Designing a minibinder against a Bacillota AAA-type ATPase

The target, an ATPase AAA-type core domain-containing protein from Bacillota: MIILNIELNNIYGFNDFKMNLTYPKKIVNSIIEDEHLAGRERFRYKKAVVLMGANASGKTSLGKALRNIFAMMELDFRVDPYSMVNNKYPGSFCIDFVNEDYVLRRVEGRIDSKIKLATYHYYRAAIDKNDSYETCVRKLVRDNEYEGHMIRSRFAYPDISPELRFEGVNEKTMLKTLKAVIGTLDPTLKNIVRSKDLKDSYIIKRDDQEIIIQNGKLLNTEVLSSGTAEGIEVAIMLASIIDGKETFYYCDEHFSYIHSDIEKRIFGIMLEHLGDNEQLIFTTHNTDMLDLNLPKHSYCFLEKEKVGNRYEVSVRYASDYLKRNTDSVRCAVENDLFGSIPDDSLLDSLEIDS

The starting 84-residue minibinder: SEEEEYIARQRIMYYFWEIANTPPDDKEKLEEIIKEIEKIIKENFGGKELDWFRKEMKPKIEKNFKDNEILKEIFMEVIKKLKQ

The two are predicted to dock like this:
């Protein structure tokens, strides 16, 4: 599944929010191969996005909003879509996406917790060989078929359904990935095995105890460092990407306690394993990610500003401000072009000389 | 009408999410929710969309709540009421 455009209103902190995940022109010498729908070379989408922004800018809320909307459409009752809206005003959304069938789909919906009702409608257009996203969008027609209401999305977000991702991943791939990631973060944790007695379980054996990973959950987290505990979630996501097909991935800041160089290396491996019609949104605070030789269109920034009585979130695209391939995204971030550097002026009052 | 049946189905969906997010030992709240579902069923249903809804929900409930027998049983009772 790939997402091409996102519009959110009164959902979490998002008001009149728009995010486009397409790009207009083929990039020469990109390290991201085949950044288009397979067999549709003009249907260009951002295959990998590094999403940055200050804390509380909405990176987690964006992933959760997408999770809740697709889970609602799949009738996943473990997820509460009303949790993202308030009791005063309805939330609304419009999402353009492609699933497994080479059809551009739009879902438009409204969620109203006051009247206990969510409604949504589908639109479709066939993607012809020479279509771009823009030419295909103009062909969207109302889809009166109920089938689109019960869509099967290939959406992966670590906090939503680790059991579903873990259940679908090849056991050999999962074990190899757990060993590689966890063993890198803590070299003393080399003995990792598949449990013979427990369903969907892996065991990290230590001299003094056994650590159990069951259904993608660590059962005794207090015995591991925060970085090693995060590493389990990372390993599951990476194993899902290695073994997955046609899946959308939202990797939300699982590297808070992991070394910057390890984060960059793991992202590089994720990018290498992204197949046809797959997409990754990778959220991070690590500015060392800006040193990757990604296309400018891969870098997006969330900015949250107070406007009147509320906060508004907008997206800034590096490609809108940096037109040349030689332009430095790091230099633009360091000069606060995207509003991603925290304001620290309130700390001035705590200095001894203030 | 088709629109009225769609709206009634979407109201039942609200209560399904509410059940799934209610502590299993909060029997008073769960009973209130089930009564609201029964009311919607009595007032609005006898159509083909209800049959489709039941067919789609049962496998998802069995899969998603296999480790929560209390909620699974509650949902299965609700699904039985949709079998008319």
């Amino acid at each position: 599944m790939i997402i091409l455009n996102i519009e959110l209103n009164n959902i979490y902190g998002f008001n009149d929010f728009k995010m486009n995940l397409t790009y207009p022109k083929k990039i020469v010498n990109s390290i991201i191969e085949d950044e288009h729908l397979a067999g549709r070379e003009r249907f260009r989408y951002k295959k990998a996005v590094v999403l940055m922004g200050a804390n509380a800018s909405g990176k987690t809320s964006l992933g959760k909003a997408l999770r809740n909307i697709f889970a609602m459409m799949e009738l996943d009752f473990r997820v509460d879509p009303y949790s993202m809206v308030n009791n005063k005003y309805p939330g609304s959304f419009c999402i353009d996406f492609v699933n497994e069938d080479y059809v551009l789909r739009r879902v438009e919906g409204r969620i109203d917790s006051k009247i206990k009702l969510a409604t949504y409608h589908y639109y479709r257009a066939a993607i012809d060989k020479n279509d771009s996203y823009e030419t295909c969008v103009r062909k969207l027609v109302r889809d009166n078929e109920y089938e689109g209401h019960m869509i099967r999305s290939r959406f992966a977000y670590p906090d939503i359904s680790p059991e579903l991702r873990f259940e679908g991943v090849n056991e050999k791939t999962m074990l190899k990935t757990l060993k590689a990631v966890i063993g890198t973060l803590d070299p003393t944790l080399k003995n990792i095995v598949r449990s013979k007695d427990l369903k969907d379980s892996y065991i990290i054996k230590r001299d003094d105890q056994e650590i159990i990973i069951q259904n993608g959950k660590l059962l005794n987290t207090e015995v591991l460092s925060s970085g090693t505990a995060e590493g389990i979630e990372v390993a599951i996501m990476l194993a899902s990407i290695i073994d997955g097909k046609e899946t959308f991935y939202y990797c939300d800041e699982h590297f808070s306690y992991i070394h910057s160089d390890i984060e960059k290396r793991i992202f590089g491996i994720m990018l290498e394993h992204l197949g046809d019609n797959e997409q990754l949104i990778f959220t991070t605070h690590n500015t060392d990610m800006l040193d990757l030789n990604l296309p400018k269109h891969s870098y997006c920034f969330l900015e949250k500003e107070k406007v009147g009585n509320r906060y508004e979130v907008s997206v800034r695209y590096a490609s809108d401000y940096l037109k040349r391939n030689t332009d430095s995204v790091r230099c633009a971030v360091e000069n606060d072009l995207f509003g991603s550097i925290p304001d620290d002026s309130l700390l001035d009052s705590l200095e001894i000389d203030s | 009408s088709e629109e009225e049946e769609y709206i009634a189905r979407q109201r039942i969906m609200y209560y399904f999410w509410e059940i799934a997010n209610t502590p299993p030992d909060d029997k008073e709240k769960l009973e209130e929710i089930i009564k609201e579902i029964e009311k919607i069923i009595k007032e609005n249903f006898g159509g083909k969309e209800l049959d489709w809804f039941r067919k789609e929900m049962k496998p998802k409930i069995e899969k998603n709540f296999k480790d929560n027998e209390i909620l699974k049983e509650i949902f299965m009772e609700v699904i039985k009421k949709l079998k008319q």

The site pairs a target loop, including hydrophobic L75, F77 and Y82, with a strand running from K116 to H121. The binder's first helix spans both, while its third lies against the loop. All structures and changes in binding here are predicted, not measured. Each candidate is compared with the parent, the best design so far. Target residues are marked as such; all others are the binder's.

1. Computationally, the candidate carrying R11Q, F16M and K60L binds comparably to the parent, which stays. The pose shifts, but Q11 keeps the hydrogen bond to target I115's backbone, and M16 still meets target F77. L60 cannot reproduce lysine's bond to target E74's backbone, though W17 gains loop contacts.

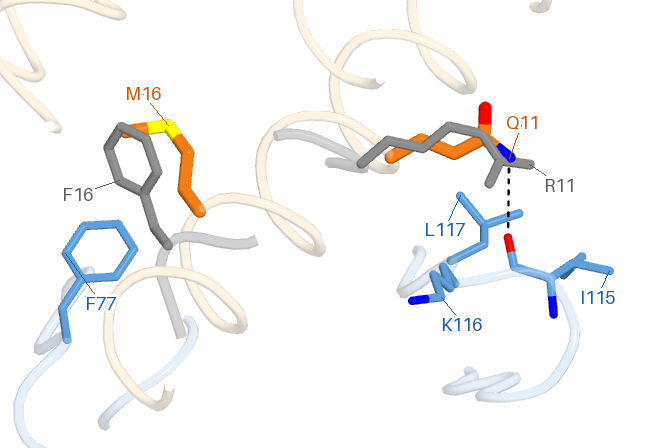
R11Q and F16M near target F77, I115 and L117, with old side chains gray, new ones orange and target residues blue. These views use one predicted model apiece and draw its polar contacts as dashes; only those that persist from model to model count as bonds in the text.

2. With W17F and M57L, the binder is predicted to bind more tightly and becomes the parent. F17 gives up tryptophan's hydrogen bond to target V79's backbone, but keeps its hydrophobic neighbors and adds target L75 and D76. L57 retains only target F77. The smaller ring may fit the loop better, though neither substitution is tested alone.

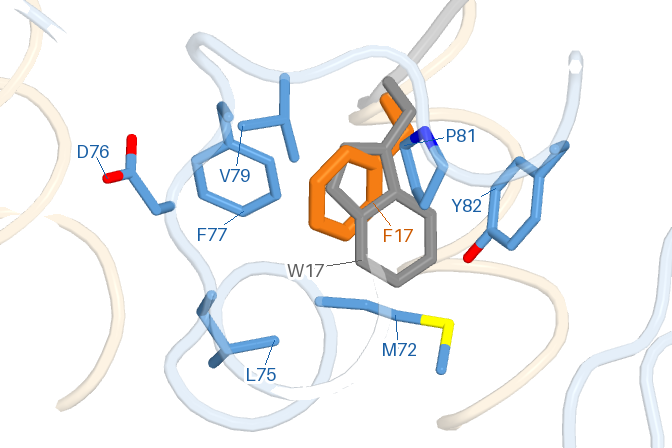
W17F among target M72, L75, F77, P81 and Y82.

3. All told, the R9Y, E18G variant is expected to bind far more weakly. No reliable pose emerges. R9 only grazes the target in the parent, whereas E18 forms a salt bridge with target K116. Glycine removes that pairing and may also destabilize the helix.

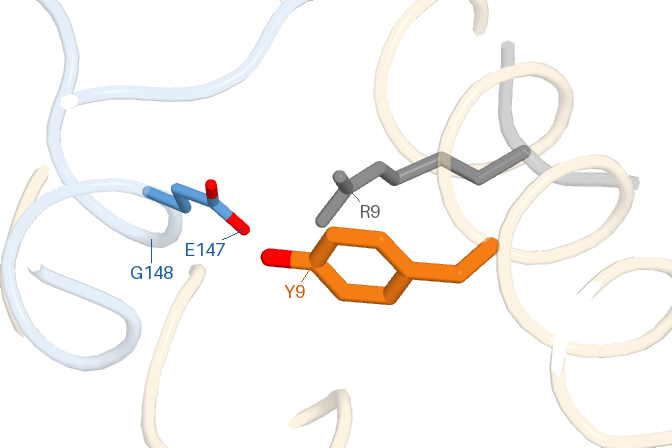
R9Y near target E147 and G148.

4. The substitutions are Y6W, Y14R and K60Y, and the modelled hold is much looser. The variant cannot be placed with confidence. In the parent, Y6 bonds to target Y120's backbone, Y14 rests against target Y82 and K116, and K60 bonds to target E74's backbone. Disturbing all three leaves the cause unresolved.

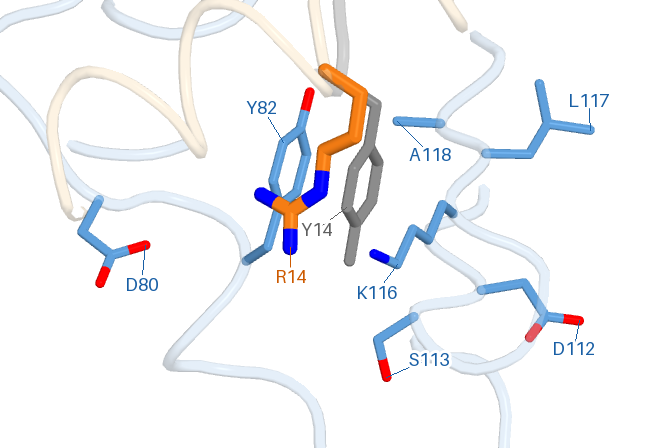
Y14R, laid onto the parent's pose, near target Y82, K116 and L117.

5. For Y6L with F17I, the predicted verdict is a loss. Leucine loses tyrosine's hydrogen bond and its contacts with target T119 and H121. I17 touches target F77, D80 and P81 but no longer M72, L75 or Y82, suggesting that a branched side chain covers this surface less well than a ring.

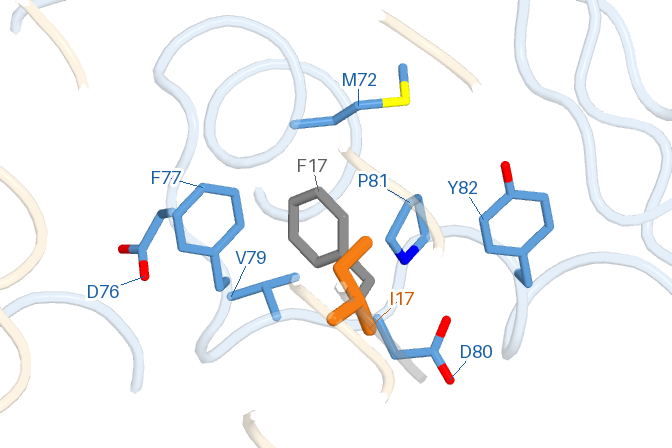
F17I among target M72, F77, P81 and Y82.

6. In the computation, E56I, N64Y and N68Q together compare favorably with the parent and are carried forward. Neither I56 nor Y64 holds a steady contact, so N64's bond to target F77's backbone disappears. In a shifted pose, however, the fourth helix engages. Q68, longer than the previously idle asparagine, bonds to the backbone of target L75 and F77, while L71 meets target F77 and K72 bonds to target E74's backbone. This new anchorage plausibly explains the gain.

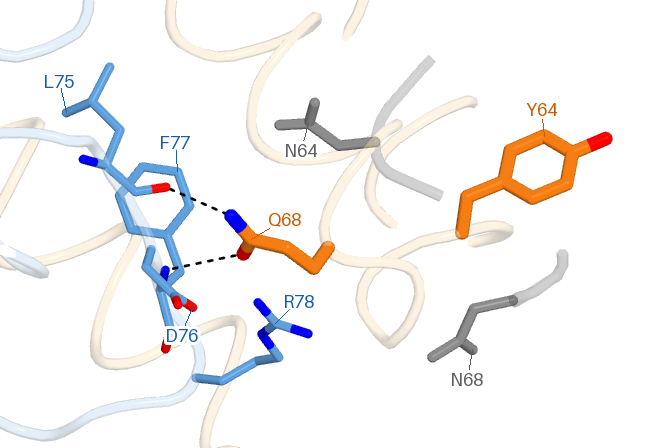
N68Q and N64Y beside target L75 to R78, with the old binder laid onto the new pose.

7. With M13I and E18L, the binder is predicted to bind much like the parent, which remains. I13 keeps target L75 but loses methionine's reach to target M72 and Y120, while Q10 gains a bond to target Y120. Position 18 now makes no stable contact as either residue.

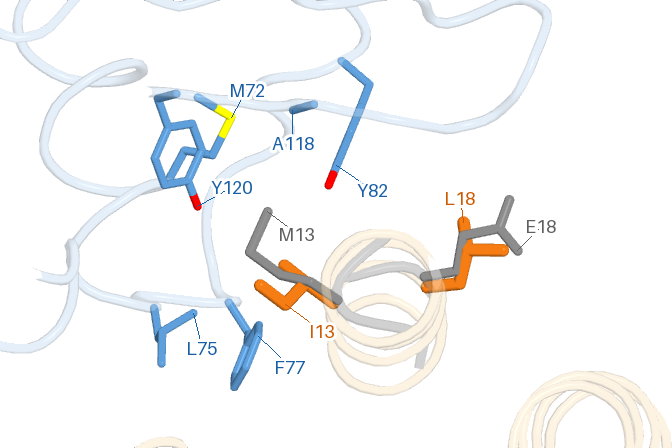
M13I and E18L, shown with target M72, L75 and Y120.

8. Overall, the Y14D, F17I variant binds far more weakly in the model. D14 hydrogen-bonds to target Y82 but leaves target K116, and I17 retains only target F77 and P81. Q10 also loses its bond to target A118's backbone. One new polar bond seems poor compensation for two rings.

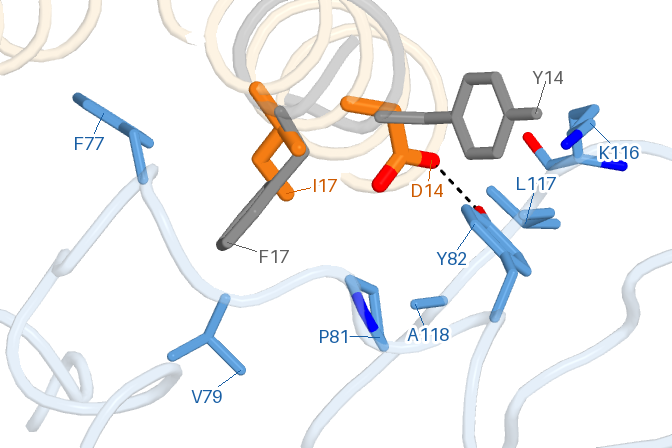
F17I and Y14D near target F77, P81, Y82 and K116.

9. Here the change is Y14E with L71W, and the expected hold is looser. E14 bonds to target Y82 and touches target K116, while W71 meets target F77 as leucine does. Neighboring F17 loses target V79 and Y82, hinting that tyrosine at 14 supports the surrounding fit.

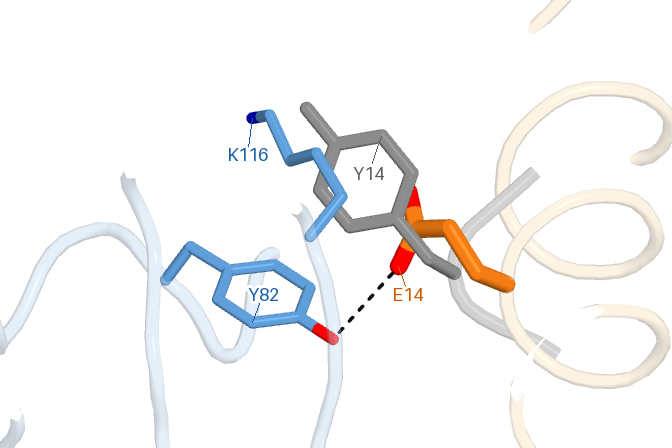
Y14E beside target Y82 and K116.

10. Combining Q10E, F17W and Q68N gives a large predicted loss. The pose moves, and W17 contacts more of the target than phenylalanine does. But E10, lacking an amide donor, loses the bond to target A118's backbone, and the shorter N68 loses both of its loop bonds. L71 and K72 also disengage. Extra bulk apparently cannot replace these anchors.

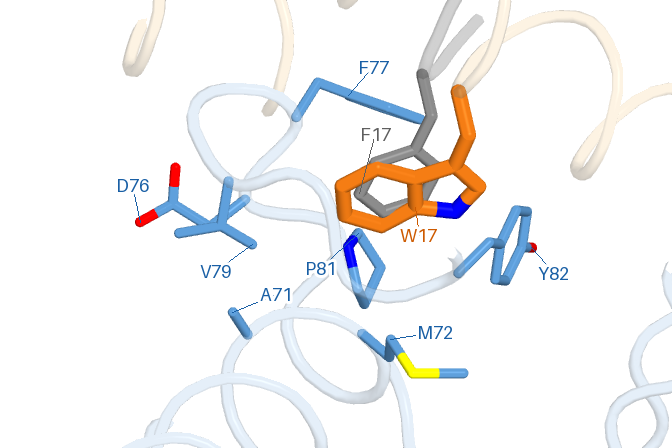
F17W among target A71, M72, F77, P81 and Y82.

11. Computationally, the binder carrying Y14Q and K72Q compares unfavorably with the parent. Q14 bonds to target Y82 but releases target K116, and Q72 moves its backbone partner from target E74 to L75. F17 loses target D76 and Y82. A new salt bridge between R9 and target E147 evidently does not compensate.

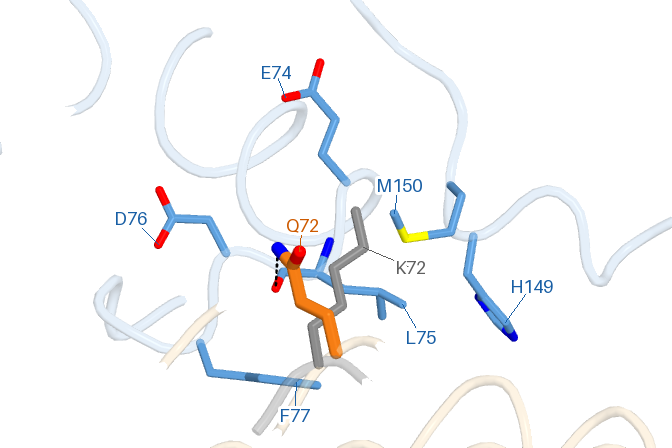
K72Q near target E74, L75 and F77.

12. With Y14Q and M76S, binding is predicted to be looser. Q14 keeps both of tyrosine's partners and adds a bond to target Y82, yet F17 again loses that residue. Small, polar S76 gives up methionine's contact with target H149. Reduced nonpolar surface at either position could be responsible.

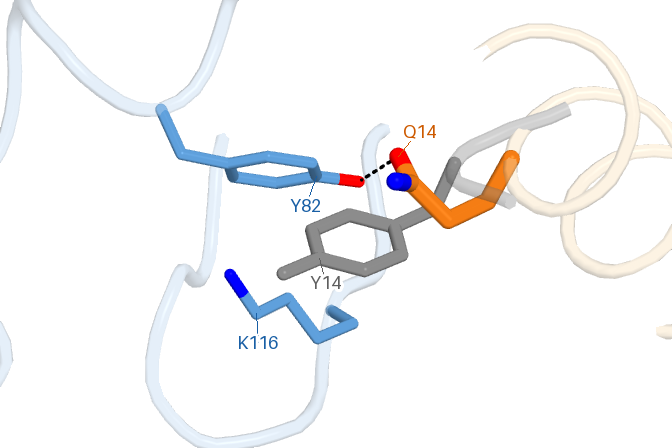
Y14Q beside target Y82 and K116.

13. Taken together, S1G and E18L are expected to strengthen binding, and this candidate becomes the parent. Neither position steadily touches the target before or after. F17 gains target D80 but loses target M72 and D76, so the contacts do not explain the improvement.

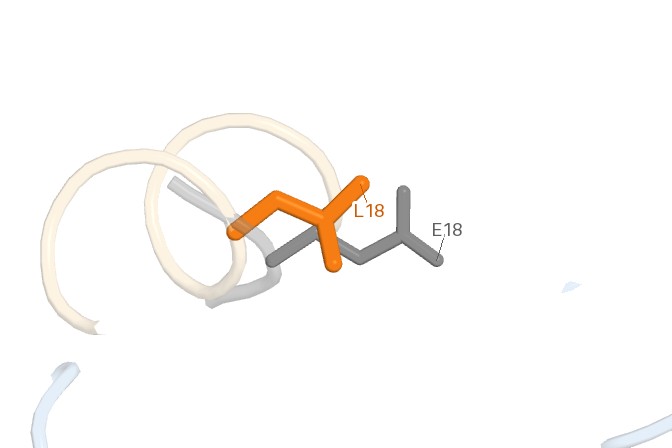
E18L, with no target residue close enough to draw.

14. The next pair is Y14Q and L71F, and the computed hold is much looser. F71 still meets target F77, but Q14 trades target K116 for A118. Along the strand, I7 loses target L117, Y6 loses target T119, and Q10 switches from target A118's backbone to Y120's. The first helix appears to slip.

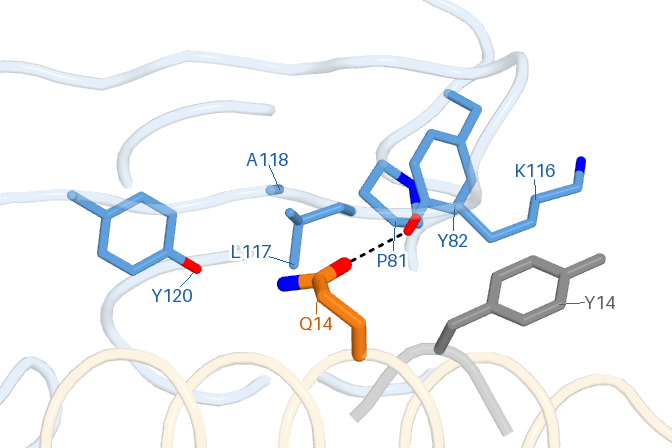
Y14Q near target Y82, K116 and A118.

15. For Y6L with Y14E, the verdict is a large predicted loss. In a shifted pose, L6 leaves the strand for target N144. E14 bonds to target Y82 but abandons target K116, and I7 and Q10 lose their usual partners. Both tyrosines may help keep the helix aligned.

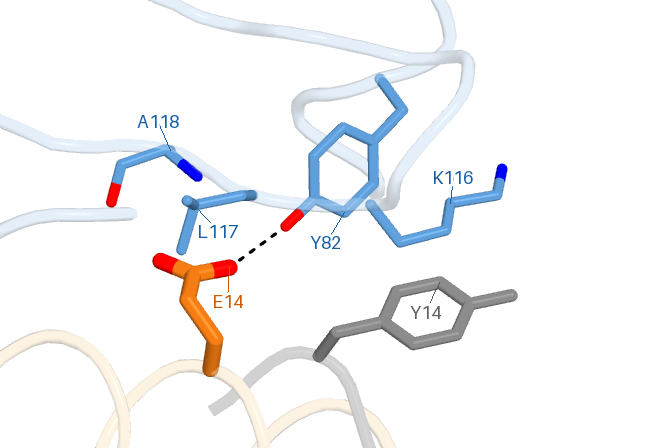
Y14E near target Y82, K116, L117 and A118.

The best design is candidate 13, predicted to bind far better than the start, with a confidently modelled interface. It carries S1G, W17F, E18L, E56I, M57L, N64Y and N68Q.

Its sequence: GEEEEYIARQRIMYYFFLIANTPPDDKEKLEEIIKEIEKIIKENFGGKELDWFRKILKPKIEKYFKDQEILKEIFMEVIKKLKQ

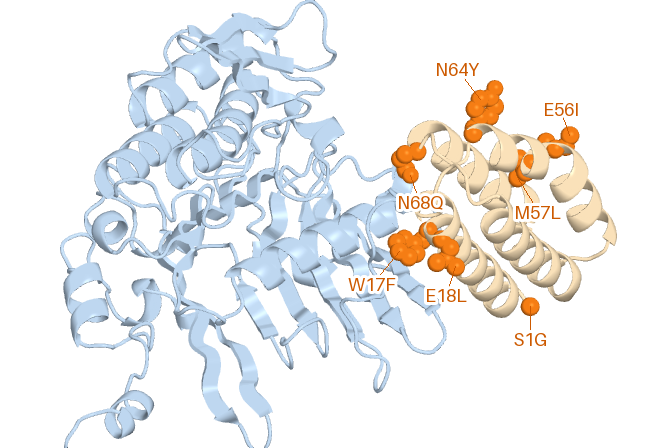
The final complex, with the target pale blue, the binder pale orange and side chains that differ from the start as orange spheres.

Although every substitution is tested in company, the predictions favor a consistent arrangement. Along the target strand, they favor tyrosine at 6 and glutamine at 10 to bond with exposed backbone, with hydrophobic I7 against target L117. They favor tyrosine at 14, spanning target Y82 and K116, and phenylalanine beside it at 17. Around target L75 and F77, the preferred surface is nonpolar, supplied by F16, A20, L71, F75 and M76. It is bordered by hydrogen-bond donors that reach the target loop's backbone: N21, Q68 and K72.

The predictions disfavor candidates that put polar or charged side chains at 14, even when these add a hydrogen bond. They also argue against replacing Y6, using isoleucine at 17, enlarging L71, or giving up the glutamines at 10 and 68.